Engineer: The target is a ComF family protein from Atopococcus tabaci, possibly just one domain: MKWKKQYPHKDFSHTALYVYEGLFREWLQAYKFKGDYRLASFFRSDLRQAIRSLKPIDIIIPIPVSEASLRKRGFNQVEGLLEAASIPFLPVLEHIGRGKKQSEKKRAERLNSPQPFQIKEAFKEKIKNKRVLIVDDVYTTGRTIFHAREVLEKEKTAQIQTLTLAR

The starting design is a 63-residue minibinder: GKLTIEADDPNLVLTRRRARLLALLAEYYAEQKEAKGESGSKILTVTDINGDKHDVTVTYIAN

Computed backbone of the complex, before any changes:
């Protein structure tokens, strides 16, 4: 019912599962704290159904967690949701870390600054000409999804769809 | 310990999904407090079947 109130500039391949801001926010805070499986799996049927309703997908790509957040929290919350739903994925994206010198990381072209993501070298060939789905937990301004889409488009993917649990 | 869930409106009607999520979050809160031997309360904002927002107070009293 509220499905169609997503941003009008997105194509029809975009999907968000809606949870009310109040309870969804509380659920997300609790889930992110320790990754409790009951919390991680609560939306598993919704997630599986949403993915089944999309156009065909070859590869599911979760939004990465920053290195700092991973050290603090100990897990990627999007990967945890996919795992709890038994949905296979490839961890294609990583943050361009600010905690390391640029010389220690491949220097990215800054044509789209401030792009926070890059594609892990091991996956560049695997995603070419593939239909991909970007998954994140929450869509707020769309900036995260936009940046992930941008970097994947440069790698000659065949199709990009996007999905979040909530907004 | 003792967990209570009290709405600011006794006529609050939630969808089944929202009611289940609220119950799970309340139980999770109680478990975190019980693990620390602490009492506490937390206000969760819920949306009823009509789209109206309500406050629900979740309280855990340790033994």
């Amino acid at each position: 019912m509220k499905w169609k109130k997503q941003y009008p500039h997105k194509d029809f391949s975009h999907t968000a599962l809606y949870v009310y801001e109040g309870l969804f926010r509380e659920w997300l805070q609790a889930y992110k704290f320790k990754g409790d499986y009951r919390l991680a799996s609560f939306f598993r049927s919704d997630l599986r159904q949403a993915i089944r309703s999309l156009k065909p997908i070859d590869i599911i790509i979760p939004i990465p967690v920053s290195e700092a957040s991973l050290r603090k929290r100990g897990f990627n919350q999007v990967e945890g949701l996919l795992e709890a739903a038994s949905i296979p994925f490839l961890p294609v994206l990583e943050h361009i870390g600010r905690g390391k010198k640029q010389s220690e990381k491949k220097r990215a072209e800054r044509l789209n600054s401030p792009q926070p993501f890059q594609i892990k070298e091991a996956f560049k060939e695997k995603i070419k000409n593939k239909r991909v789905l970007i998954v994140d937990d929450v869509y707020t301004t769309g900036r995260t999804i936009f940046h992930a889409r941008e970097v994947l488009e440069k790698e000659k993917t065949a199709q990009i769809q996007t999905l979040t649990l909530a907004r | 310990g003792k967990l209570t869930i009290e709405a600011d409106d006794p006529n609050l009607v939630l969808t089944r999904r929202r009611a289940r999520l609220l119950a799970l979050l309340a139980e999770y809160y109680a478990e975190q407090k019980e693990a620390k031997g602490e009492s506490g309360s937390k206000i969760l904002t819920v949306t009823d079947i009509n789209g109206d927002k309500h406050d629900v107070t979740v309280t855990y009293i340790a033994n």

How does it sit?

Analyst: Its first helix lays L21, L22, L24, L25 and Y28 across a largely hydrophobic target patch including L23, W27, L39 and F42. Its second strand runs beside target L23 and E26, and salt bridges flank the patch. All structures and outcomes here are computed; no binder has been made or measured.

Engineer: Round one is L25Y/K42R. Binder L25 rests on target E26 and W27, and binder K42 pairs with that glutamate. Could the swaps tighten the predicted hold?

Analyst: No, the predicted hold is far looser, and no reliable pose emerges. Arginine keeps the charge, so I suspect tyrosine's bulk, though neither swap is isolated.

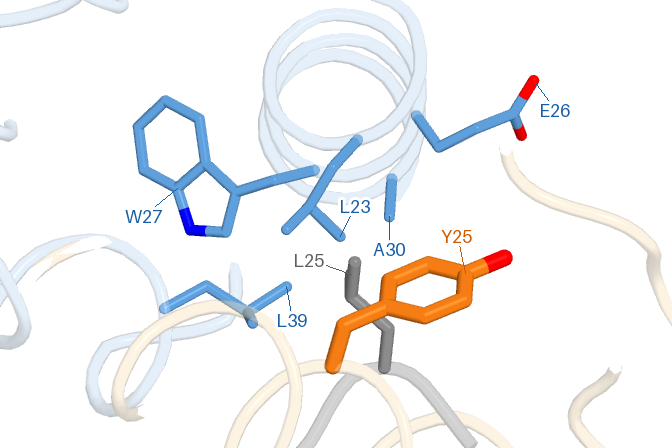
Binder L25Y near target E26 and W27, with the old side chain gray, the new one orange and target residues blue. Each close-up shows one of several predicted models, with close polar atoms joined by dashes; a bond that most other predictions lack is treated as absent in the text.

Engineer: In L21F/L22F, both binder leucines touch target L23, and L21 also meets target W27 and F42. Would you expect a looser hold?

Analyst: Yes, it is predicted to loosen. Binder F21 adds target F24 and F43, and F22 stays on target L23, but binder R20 leaves target F42. The larger rings may nudge the helix out of place.

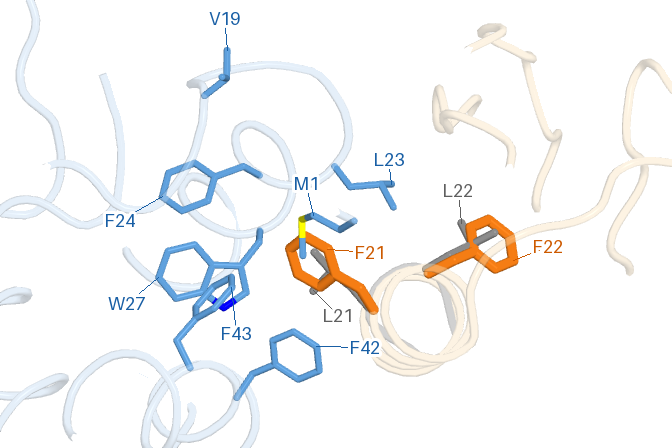
Binder L21F/L22F among target L23, F24, W27, F42 and F43.

Engineer: Take R18Y/L22W. Binder R18 only grazes target L23, while L22 leans on it. Is this a predicted gain or loss?

Analyst: Seemingly a loss. Both rings lie against target L23, binder Y18 reaches target W3, and binder E27 pairs with target R38. Those added contacts don't explain the decline.

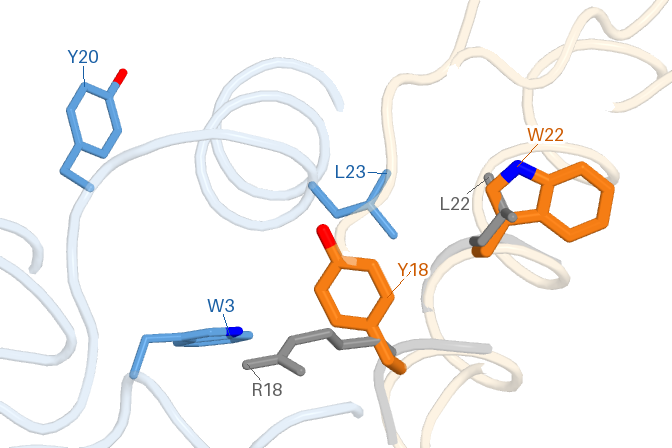
Binder R18Y/L22W with target W3, Y20 and L23.

Engineer: Now R17W/L24A. Binder R17 lies on target F42, hydrogen-bonds to its backbone and pairs with target D46. Binder L24 covers target R38, L39 and F42. Which way does predicted binding move?

Analyst: Downward. Binder W17 trades arginine's partners for target Y18, and A24 keeps only target F42. Lost polar bonds and reduced packing could both contribute.

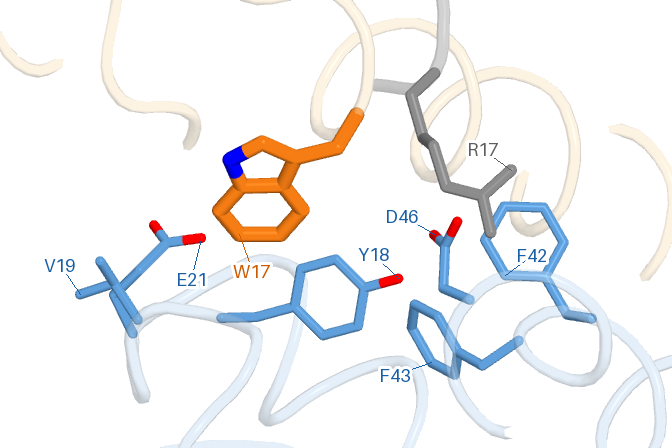
Binder R17W near target Y18, F42 and D46.

Engineer: R18F/K42P replaces the binder arginine skimming target L23 and the lysine paired with target E26. True or false: it is predicted to bind less tightly than the running best.

Analyst: True, it is modelled as less tight. Binder F18 settles on target L23, but the salt bridge goes and binder L24 slips off target F42. Proline also lacks a backbone NH and may disturb the strand.

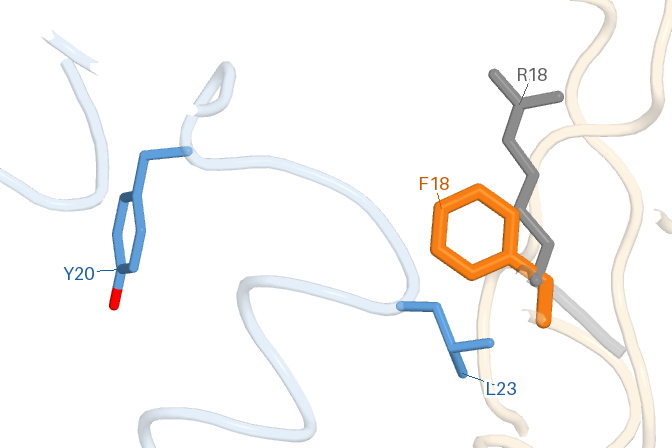
Binder R18F beside target Y20 and L23.

Engineer: L21I/L22A alters the binder leucine spanning target L23, W27 and F42, and its neighbor on target L23. Could that give a tighter modelled hold?

Analyst: No, a much looser one is predicted. Binder I21 gains target F43 but loses W27, A22 hardly reaches target L23, and binder R17 stops packing against target F42. Isoleucine's different branching and alanine's smallness probably leave the patch poorly covered.

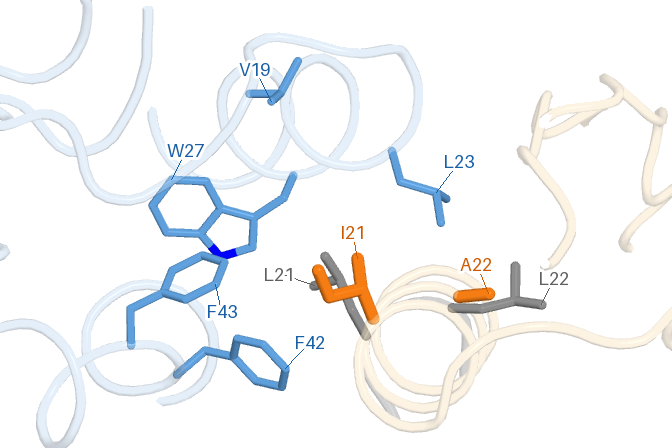
Binder L21I/L22A with target L23, W27, F42 and F43.

Engineer: In L44K/T45H, binder L44 lies against target E26, and T45 brushes target G22 and L23. Would you expect the hold to loosen?

Analyst: Yes, the predicted hold loosens. Binder K44 touches target L23 and forms a salt bridge with target E26, while H45 stays marginal. Perhaps that bridge adds little, since binder K42 already offers a positive charge there.

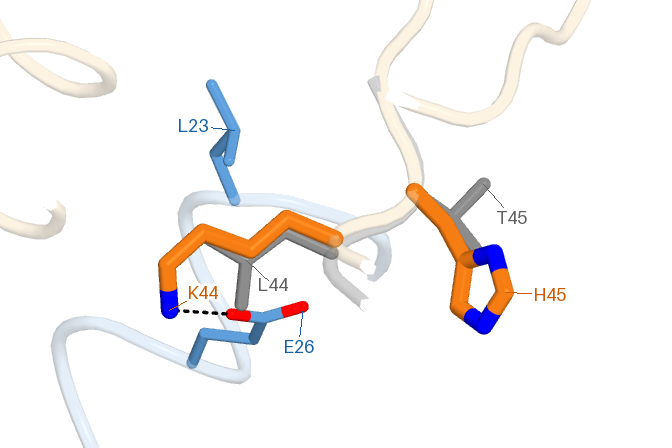
Binder L44K/T45H beside target L23 and E26.

Engineer: R17S/L25D changes the binder arginine bonded to target F42 and D46, and the leucine on target E26 and W27. Gain or loss in the predictions?

Analyst: Seemingly a heavy loss, without a dependable pose. Serine is probably too short for arginine's bonds, and aspartate would put negative charge on a hydrophobic surface beside target E26.

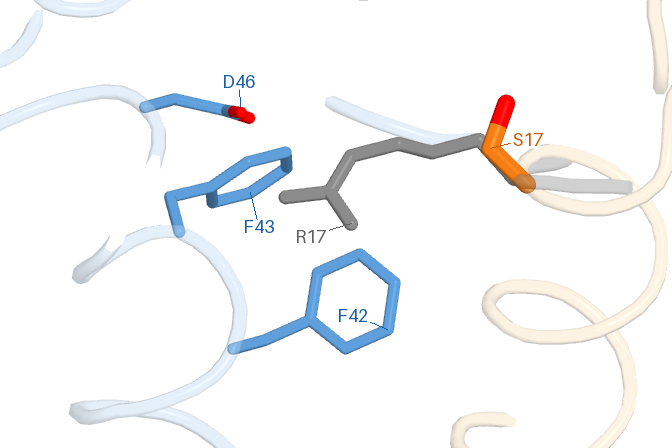
Binder R17S, laid onto the earlier design's pose, near target F42, F43 and D46.

Engineer: For L21Y/Q32M, binder L21 sits among target L23, W27 and F42, and Q32 just skims target F33 and K34. What direction does computed binding take?

Analyst: Sharply downward, and the binder cannot be placed with confidence. Tyrosine may crowd the patch and bury a hydroxyl, though methionine's share is unknown.

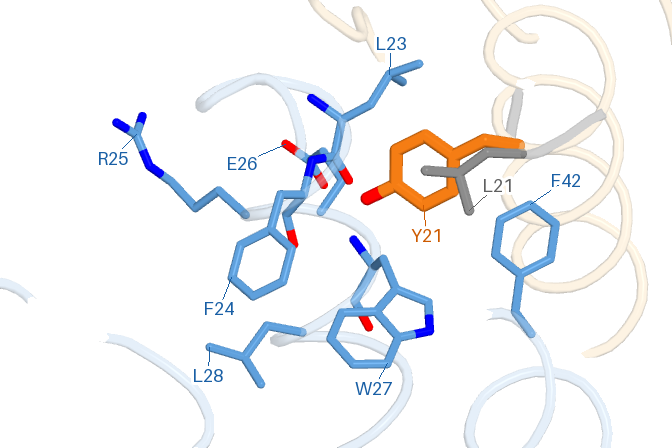
Binder L21Y, laid onto the earlier design's pose, among target L23, F24, W27 and F42.

Engineer: Consider R17Q/I43T. Binder R17 engages target F42 and D46, while I43 has no stable partner on the target. True or false: predicted binding is less tight than the running best's.

Analyst: False, it is predicted to bind more tightly and becomes the running best. Binder Q17 lies against target M1, F42 and F43 and hydrogen-bonds to target D46. Glutamine may fit this partly aromatic edge better while retaining a polar link. Binder T43 makes no lasting contact but could help indirectly.

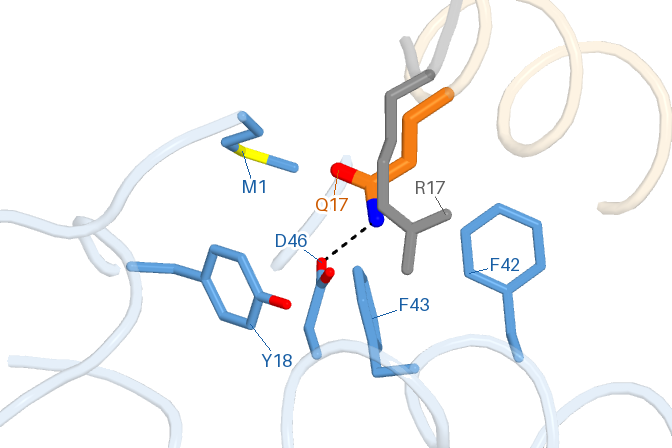
Binder R17Q with target M1, F42, F43 and D46.

Engineer: On that background comes Y28W/V46T. Binder Y28 touches target A30, D36 and L39, and binder V46 touches target L23. Could the predicted hold tighten?

Analyst: Yes, a tighter hold is predicted, so both swaps join the running best. Binder W28 keeps target A30 and L39 and exchanges D36 for F33, while T46 and L25 rest on target L23. The broader ring plausibly suits these nonpolar neighbors, though threonine may contribute. The gain comes despite binder E31 nearing the like-charged target D36.

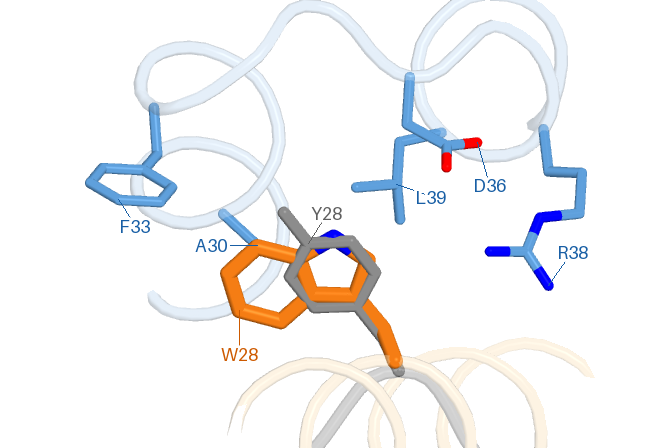
Binder Y28W among target A30, F33, D36 and L39.

Engineer: With Q17R/L25F, binder Q17 starts on target F42, F43 and D46, and L25 on target L23, E26 and W27. Would you expect loosening?

Analyst: Yes, the prediction is much looser, with no trustworthy pose. The starting design accommodates arginine at 17, which points toward phenylalanine being too bulky at 25.

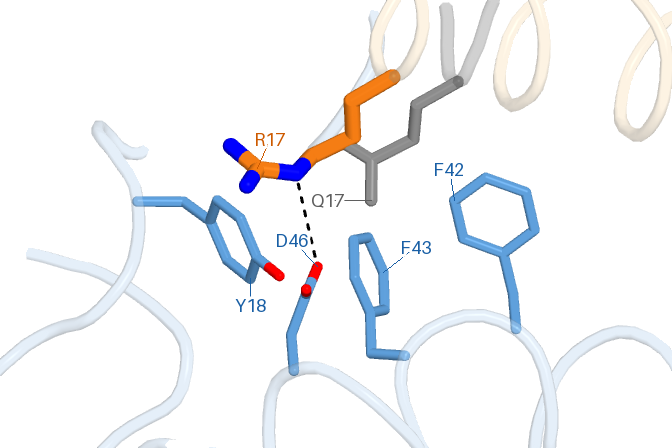
Binder Q17R near target Y18, F42, F43 and D46.

Engineer: In R18E/A35E, binder R18 makes glancing contact with target L23, and A35 has no consistent partner. Is it a predicted gain or loss?

Analyst: Seemingly a wash, so neither swap is kept. Binder E18 rests on target L23 and E35 pairs with target K34. That bridge may be too exposed to water to add much.

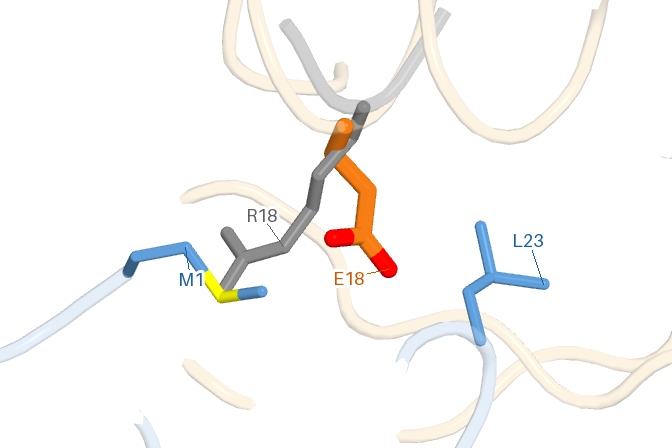
Binder R18E beside target M1 and L23.

Engineer: R18G/K53L changes that same binder arginine and K53, on the third strand, which in the running best forms a salt bridge with target E21. Which way does predicted binding go?

Analyst: Steeply downward. Binder G18 scarcely meets target M1 and L23, and L53 loses the bridge. Glycine may also destabilize the helix, so either swap could be responsible.

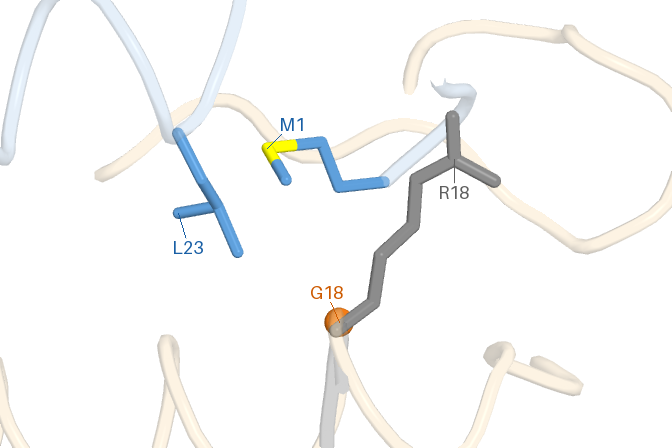
Binder R18G near target M1 and L23.

Engineer: For K2E/T45I, binder K2 has no regular target contact, and T45 now shares a backbone hydrogen bond with target L23. True or false: the variant is modelled as less tight than the running best.

Analyst: False, predicted binding is roughly equal, and the running best stands. Binder E2 finds no partner and I45 keeps the bond, presumably because it uses only backbone atoms.

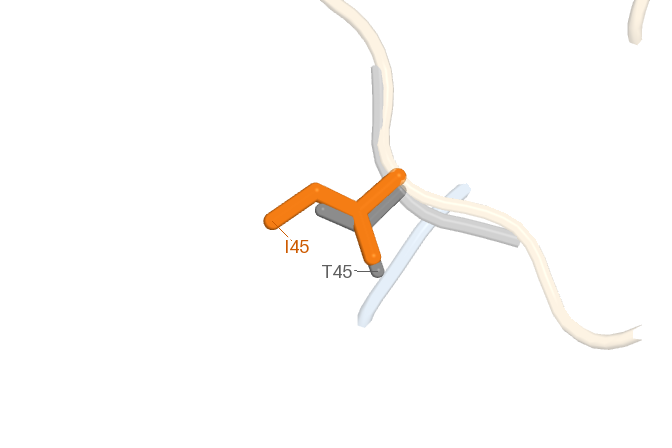
Binder T45I, with no target residue close enough to be drawn.

Engineer: L25N/T45D replaces the binder leucine on target L23, E26 and W27, and that backbone-bonded threonine. Could it tighten the computed hold?

Analyst: No, the predicted hold is far looser and the pose uncertain. Asparagine would put a polar group into hydrophobic packing, while aspartate suits strands poorly and may repel nearby target glutamates.

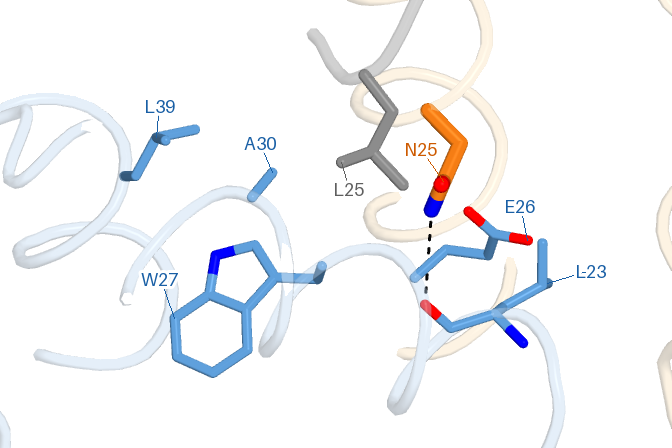
Binder L25N among target L23, E26, W27 and L39.

Engineer: In Q17L/K53I, binder Q17 lies on target F42 and F43 and bonds to target D46, while K53 pairs with target E21. Would you expect a looser hold?

Analyst: Yes, far looser in the prediction. Binder L17 only grazes target Y18 and F43, and I53 has no lasting contact. Binder L24 also leaves target R38, and W28 leaves target F33. Losing polar anchors may let the helix shift.

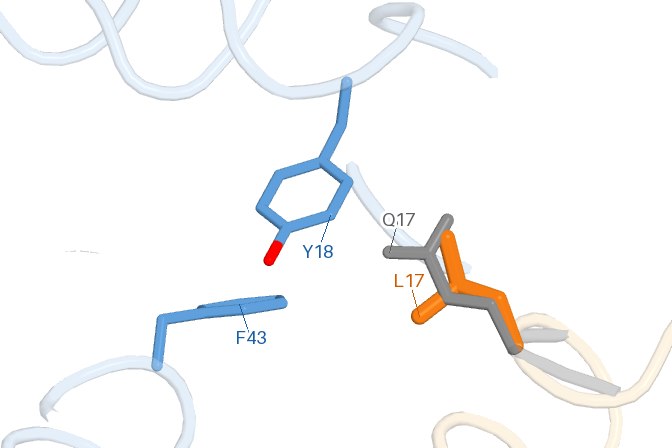
Binder Q17L near target Y18 and F43, with the old binder laid onto the new pose.

Engineer: L24F/K53H changes the binder leucine over target R38, L39 and F42, and the lysine paired with target E21. Predicted gain or loss?

Analyst: Seemingly a loss. Binder F24 keeps leucine's partners, but H53 drops the bridge. Binder Q17 loses target F42 and D46, and W28 loses target F33. The ring may displace the helix, or the largely neutral histidine may fail to anchor it.

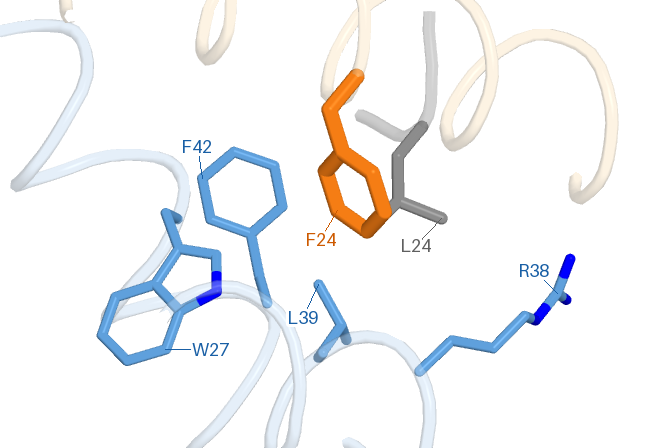
Binder L24F with target W27, R38, L39 and F42.

Engineer: Which design comes out best overall?

Analyst: The one carrying R17Q/I43T/Y28W/V46T, which has a confidently modelled interface and is predicted to bind better than the start: GKLTIEADDPNLVLTRQRARLLALLAEWYAEQKEAKGESGSKTLTTTDINGDKHDVTVTYIAN

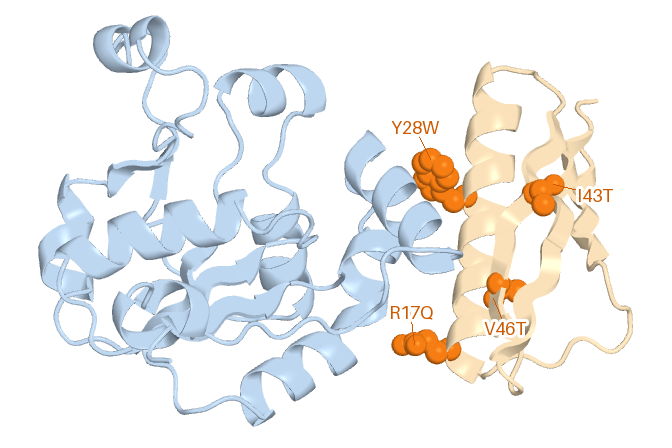
The final complex, target pale blue and binder pale orange, with side chains that differ from the start as orange spheres.

Engineer: What does this target want from a binder?

Analyst: The predictions favor leucines at binder 21, 22, 24 and 25, covering target L23, W27, L39 and F42. They favor tryptophan at 28, against target A30, F33 and L39, and glutamine at 17, packing while bonding to target D46. Around that core, the best design pairs binder K42, K53 and E31 with target E26, E21 and R38, respectively. Binder L44 and T46 lean on target L23, and position 45 bonds to it through the backbone, with threonine or isoleucine.

The predictions disfavor aromatic or shortened replacements for the core leucines, polar residues at 25, glycine in the helix, proline in the strand and losing the lysine at 53. Extra salt bridges bring no evident benefit. Because every swap comes with a partner, these preferences for individual positions remain inferences.